The target is a DUF1858 domain-containing protein from Sharpea, and its sequence here may represent a single domain: MFTSQVDMKMVLEINKSLRDHHMLSEVHTYSGCATCGLRLMRKNNEDINMILDIIQDYLDTKWMKVSLNAYDEEMLYINSKFE

The binding site combines a helical face, bearing nonpolar and basic side chains, with neighboring strands and loops rich in polar and charged groups. The starting design is a helical minibinder of 70 residues: QSIAELKEMIEEIKELIPEYKERYERLKASGDSEATREDIEDTLMMIQEYQSWLAQYEAELAAREAAEQQ

Predicted complex (target, then binder):
């Protein structure tokens, strides 16, 4: 099982970045398991690569990377670029 | 320093919860479809998670403010 390094402030800021780029899609933590990854609640059939690019641009300022689960395209992981 | 960050996050979450509750009620009223049902469940999950984080952060803020007054 892969783990993720995200806190609530990052979730709020990721969602703000998506709204600033006119996306309706949002991310959400799983209840009681912030390290289990983020659920992407994709709306309006928005392009997944565009969503990931927006999230990655935010994460670049924190030296982190976003990746998509190979088996569930609605599950995102956020980890340090140095790992 | 971290007290100021906690206060900002608390205020943002307090503003978001009623917006999501309103979206939840609109979705419930808008009709029965599979897409609407998924949106309802997603919105409920976000409300519940934000309420949990709000409670956690308010407790942390109170503890830190008590410590700063020492």
């Amino acid at each position: 099982m892969f783990t993720s390094q995200v806190d609530m402030k990052m979730v709020l800021e990721i969602n703000k970045s998506l709204r600033d780029h006119h996306m309706l899609s949002e991310v959400h933590t799983y209840s009681g398991c912030a390290t289990c990854g983020l659920r992407l609640m994709r709306k309006n059939n928005e392009d997944i690569n565009m969503i990931l690019d927006i999230i990655q641009d935010y994460l670049d300022t924190k030296w982190m990377k976003v990746s998509l689960n190979a088996y569930d395209e609605e599950m995102l992981y956020i980890n340090s670029k140095f790992e | 320093q971290s007290i100021a960050e906690l206060k900002e996050m608390i205020e943002e979450i307090k503003e978001l919860i009623p917006e999501y509750k309103e979206r939840y009620e609109r979705l419930k009223a808008s009709g029965d479809s599979e897409a609407t049902r998924e949106d309802i469940e997603d919105t409920l999950m976000m409300i519940q998670e934000y309420q949990s984080w709000l409670a956690q952060y308010e407790a942390e803020l109170a503890a830190r403010e008590a410590a700063e007054q020492q």

Binder helices 1 and 2 meet target M8, K9 and L12 on the helical face and target E26, H28, T29, R39 and M41 on the strands. All structures are modeled, so read every effect on binding as a prediction rather than a measurement. Each round mutates the incumbent, the best design so far.

In round 1, M9E/M45T has no clear effect on predicted binding, and the starting design stays. On binder helix 1, E9 still lies against target K9 but loses methionine's contact with target M8. On helix 2, the smaller T45 still reaches target H28.

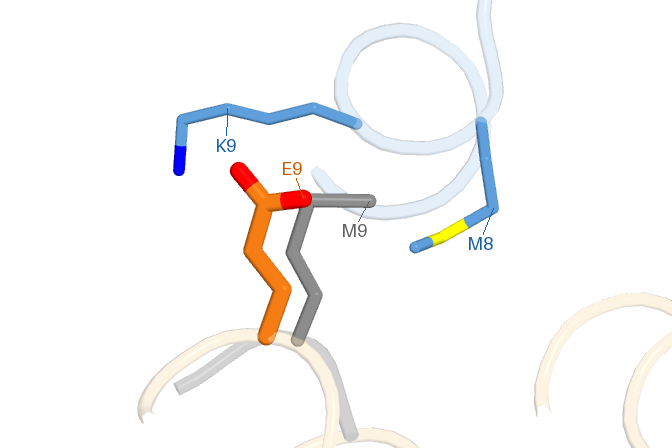
M9E beside target M8 and K9, with the old side chain gray, the new one orange and target residues blue. Only one of the repeated predictions is pictured each time, with dashes for its possible hydrogen bonds; the text follows the consensus of the predictions, so the two can differ.

In round 2, the binder with I13L/Y57F is a stronger predicted hit and becomes the incumbent. On helix 1, I13 only grazes target L12, whereas leucine, branched farther from the backbone, settles against it. On helix 2, F57 keeps the contact with target M8 while shedding a hydroxyl. Both changes plausibly suit this nonpolar patch, but their contributions cannot be separated.

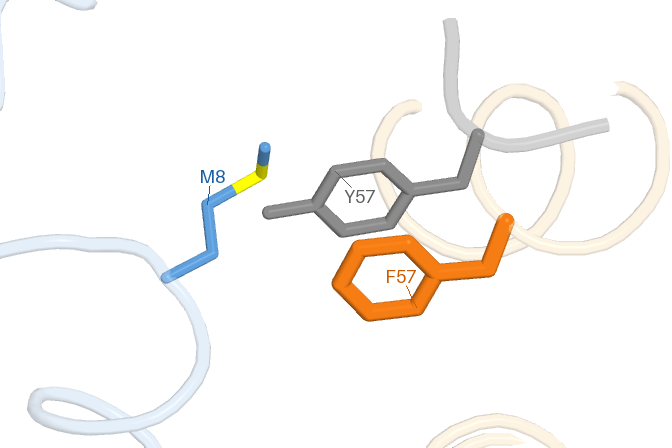
Y57F beside target M8.

In round 3, L13F/Y20A makes for a far worse predicted binder and is discarded. The complex cannot be modeled reliably, so the new contacts are unknown. Alanine cannot supply the hydrogen bond from binder Y20 to target E26, and phenylalanine may crowd target L12; either could be responsible.

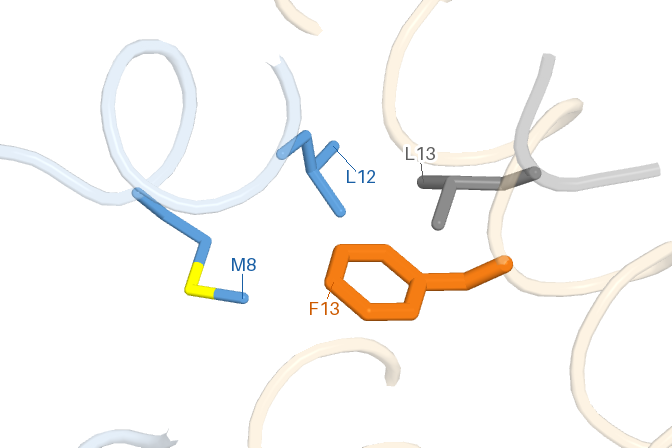
L13F beside target M8 and L12.

In round 4, W53M is predicted to be favorable and is carried forward. Tryptophan on helix 2 covers target M8, V11 and L12. Methionine keeps the first two, and binder M46 regains a contact with target E26 lost in round 2. A slimmer, flexible side chain may let the helix seat more comfortably.

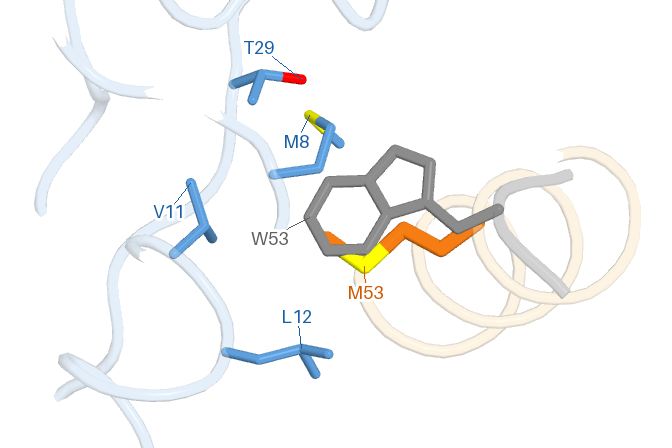
W53M beside target M8, V11, L12 and T29.

In round 5, the binder with E49H is a weaker predicted hit than the incumbent, which stays. On helix 2, both side chains rest against target M8, H28 and T29, but only glutamate hydrogen-bonds to the side chain and backbone of T29. Those bonds appear to provide something that packing cannot replace.

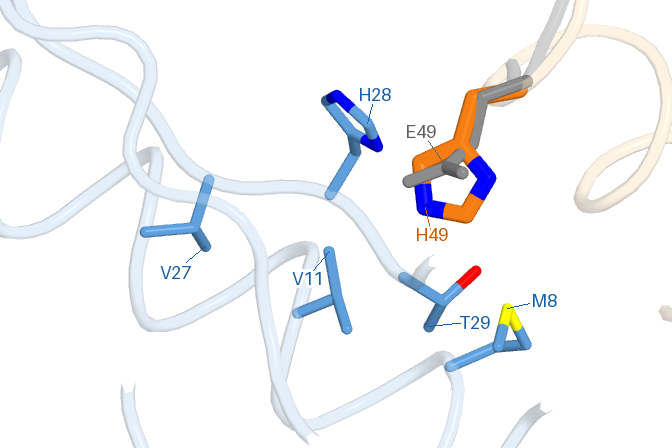
E49H beside target M8, H28 and T29.

In round 6, Q1M/E12L makes for a worse predicted binder and is dropped. At the binder's N-terminus, M1 loses glutamine's contact with target K9. On helix 1, the new leucine gives up a salt bridge to target R19 and scarcely reaches target L12. Binder D42 also loses its bridge to target R39, so reduced charge pairing is a plausible cause.

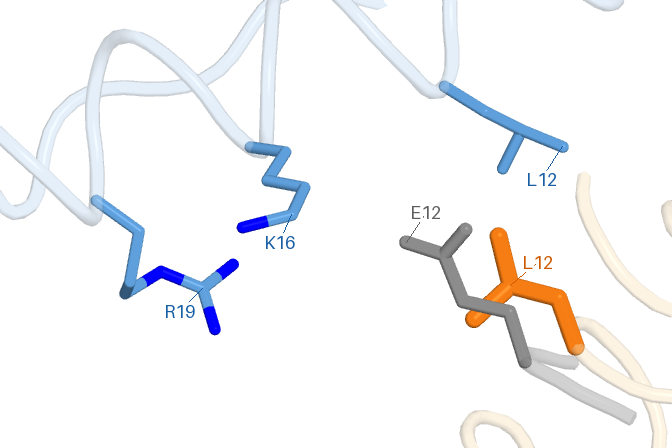
E12L beside target L12, K16 and R19.

In round 7, Q1S/Y20H is computed to be favorable, and both mutations are kept. Binder S1 only brushes target K9, while H20 preserves tyrosine's packing and hydrogen bond with target E26. Binder Y50 leaves target L12 and also bonds to E26, although binder R23 loses its salt bridge there. Binder E12 and M45 gain contacts with target L12 and M41, respectively. The smaller ring may permit this rearrangement, but neither mutation is tested alone.

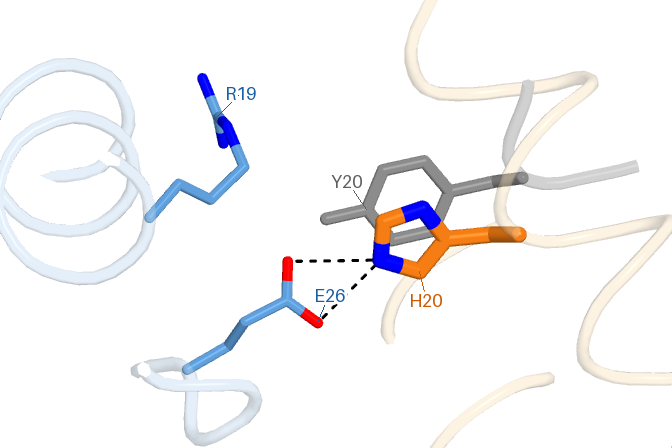
Y20H beside target R19 and E26.

In round 8, the binder with E49V/M53P is a much weaker predicted hit and is rejected. Valine touches only target H28, forfeiting the hydrogen bonds to target T29, and proline retains target M8 but not V11 or L12. Proline also lacks the backbone NH needed for helical hydrogen bonding and may distort helix 2.

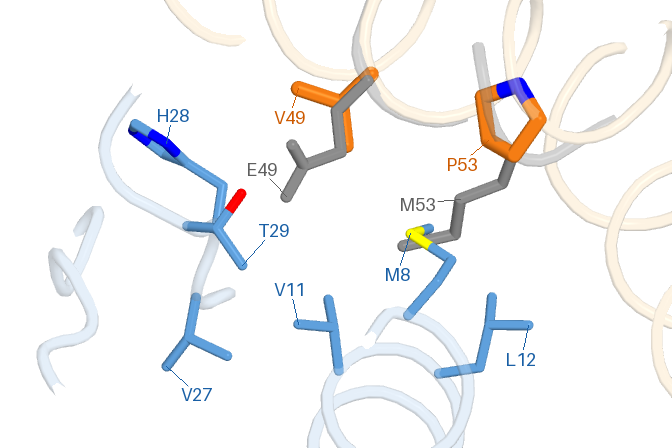
E49V/M53P beside target M8, V11, L12, H28 and T29.

In round 9, M45T/M53F leaves predicted binding about unchanged, so the incumbent stands. Like methionine, binder F53 covers target M8, V11 and L12, while T45 keeps target H28 but loses R39 and M41. Unless the two effects cancel, position 53 accepts a modest aromatic ring and position 45 tolerates a smaller residue.

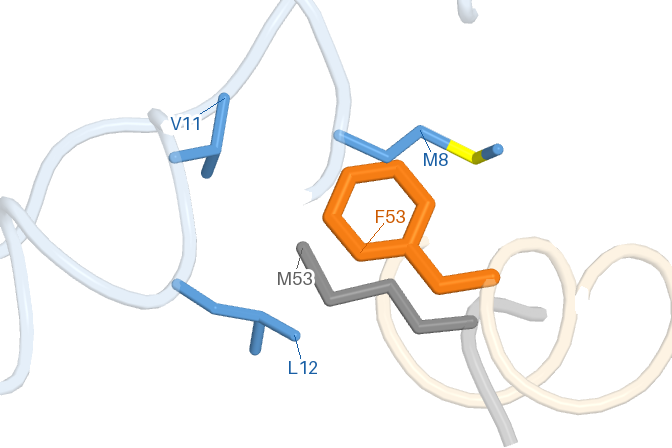
M53F beside target M8, V11 and L12.

In round 10, T36I has no appreciable predicted effect and is not adopted. Neither side chain at this helix 2 position makes a lasting contact with the target, so the added hydrophobic surface presumably has no partner.

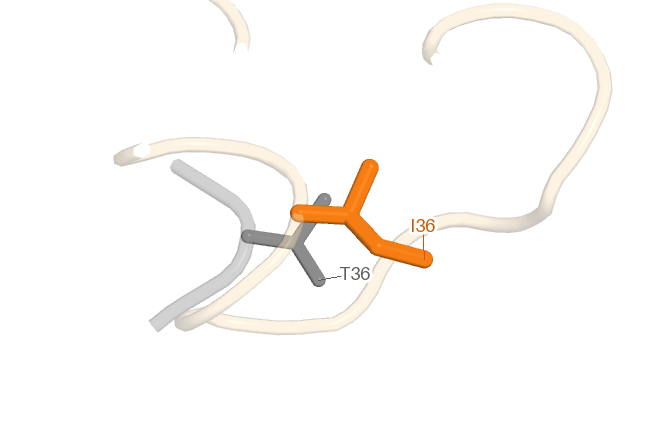
T36I, with no target residue near enough to be drawn.

In round 11, the binder with M46T is a far weaker predicted hit and is set aside. From helix 2, methionine spans target E26, H28 and M41. Threonine reaches only H28, albeit with a new hydrogen bond, and binder M45 and E49 lose packing against target H28 and T29, respectively. The long nonpolar side chain apparently seats this whole stretch on the strands.

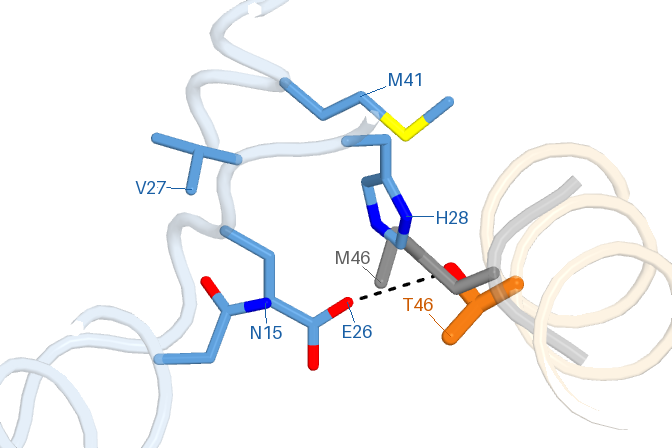
M46T beside target E26, H28 and M41.

In round 12, E38T/E49R makes for a much worse predicted binder, and neither mutation is kept. On helix 2, T38 removes a negative charge near target E74, which should be harmless or helpful. Binder R49 keeps a bond to the backbone of target T29 and reaches target S31, but loses the side-chain bond and glutamate's packing. Given round 5, position 49 is the likelier cause.

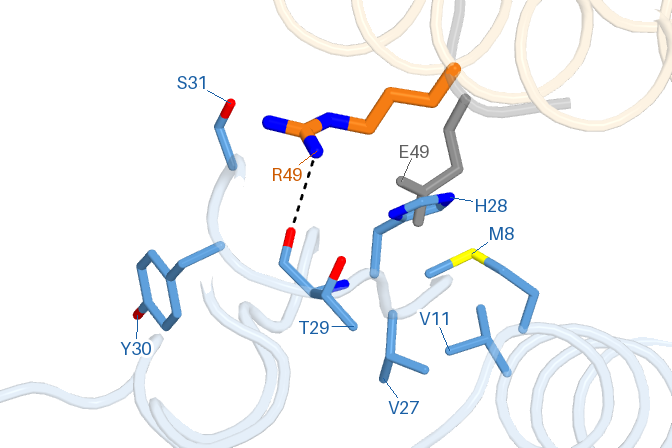
E49R beside target M8, H28, T29 and S31.

In round 13, L16A is predicted to be unfavorable, so leucine stays. On helix 1 it lies against target R19, which alanine cannot reach, and the salt bridge from binder E12 to R19 disappears too. Leucine may hold the arginine's long side chain in position for that pairing.

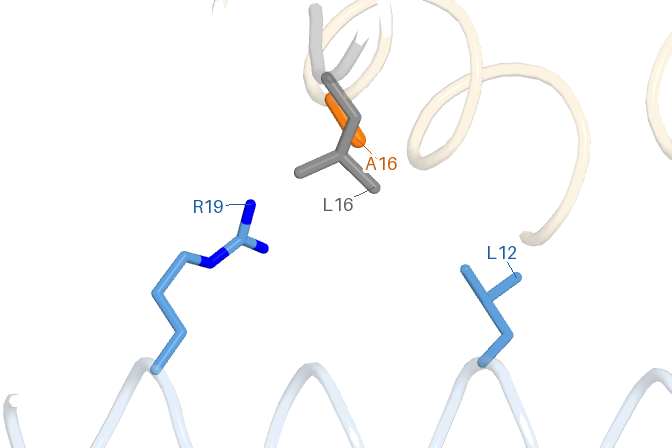
L16A beside target L12 and R19.

In round 14, the binder with H20M is a far weaker predicted hit and is discarded. Methionine hardly meets target E26, and the hydrogen bonds to it from binder positions 20 and 50 both vanish. The salt bridge from binder R23 returns without rescuing the design, suggesting that this carboxylate needs well-placed donors more than a nearby positive charge.

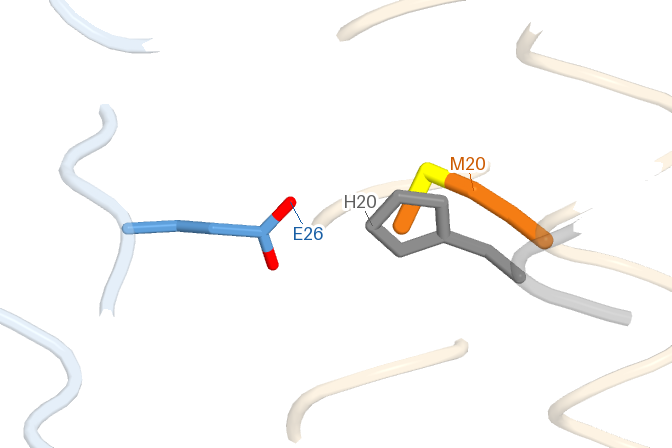
H20M beside target E26.

In round 15, M53K makes for a far worse predicted binder and is rejected. No dependable model of the complex emerges, so contacts cannot explain the result. A reasonable inference is that burying a charge among target M8, V11 and L12, where methionine sits, is too costly.

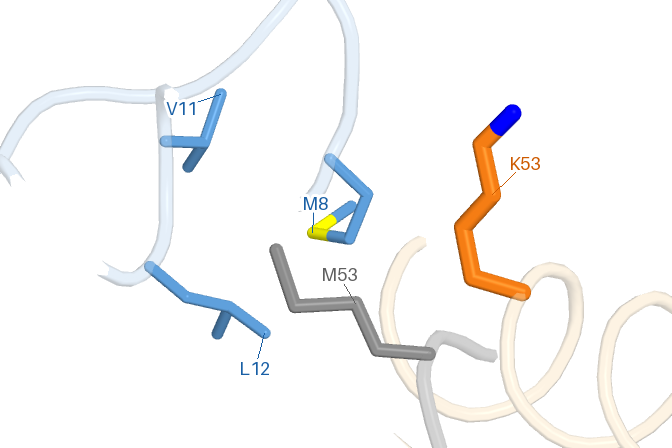
M53K beside target M8, V11 and L12.

In round 16, E38K/M45L is predicted to be favorable and gives a new incumbent. Binder K38 turns a like-charge approach to target E74 into a salt bridge, though it lies near the positive target R39. Binder L45 loses contact with R39, keeps target H28 and M41, and adds a backbone hydrogen bond with H28. Either mutation, or both, may supply the gain.

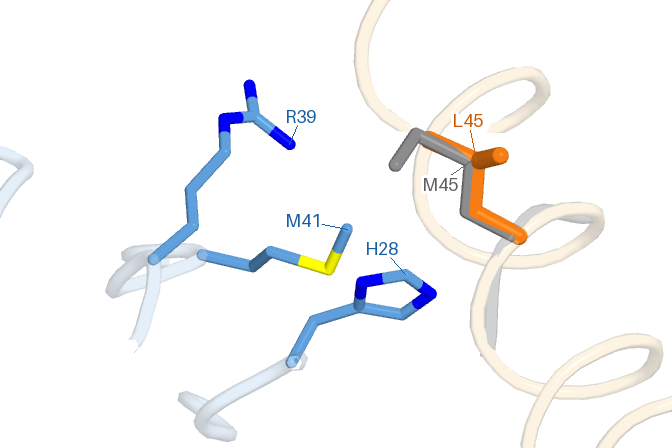
M45L beside target H28, R39 and M41.

The best design overall carries Q1S/I13L/Y20H/E38K/M45L/W53M/Y57F and is predicted to bind far better than the start, with a confidently modeled interface: SSIAELKEMIEELKELIPEHKERYERLKASGDSEATRKDIEDTLLMIQEYQSMLAQFEAELAAREAAEQQ

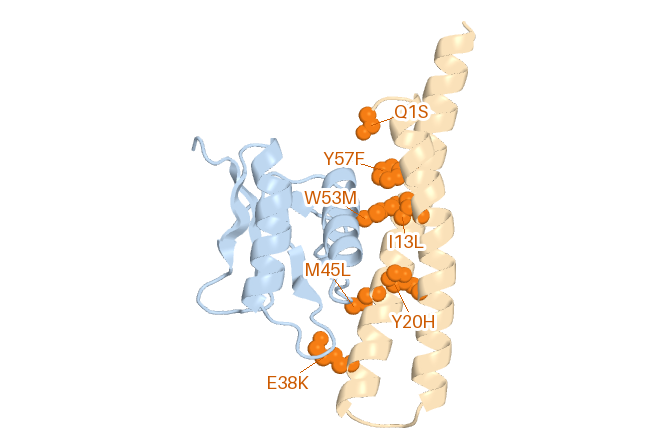
The final complex, with the target pale blue, the binder pale orange and side chains that differ from the start as orange spheres.

Against the target's strands, the predictions favor a long nonpolar side chain flanked by hydrogen-bonding partners. Binder M46 spans target E26, H28 and M41, binder E49 bonds to target T29, and a ring with a donor at binder position 20, histidine in the best design, joins Y50 in engaging target E26. Against target M8, V11 and L12, they favor hydrophobic residues of moderate size: methionine or perhaps phenylalanine at binder position 53, supported by L13 and F57, which are tested only together.

Around this core, the favored designs pair charges. Binder E12 meets target R19 with binder L16 alongside, binder K38 meets target E74, and binder D42, never mutated, meets target R39 and K43. Binder positions 36 and 45 appear more forgiving. The predictions argue against shortening binder L16 or M46, giving up the hydrogen bonds at positions 20 and 49, and placing lysine, or probably proline, at position 53.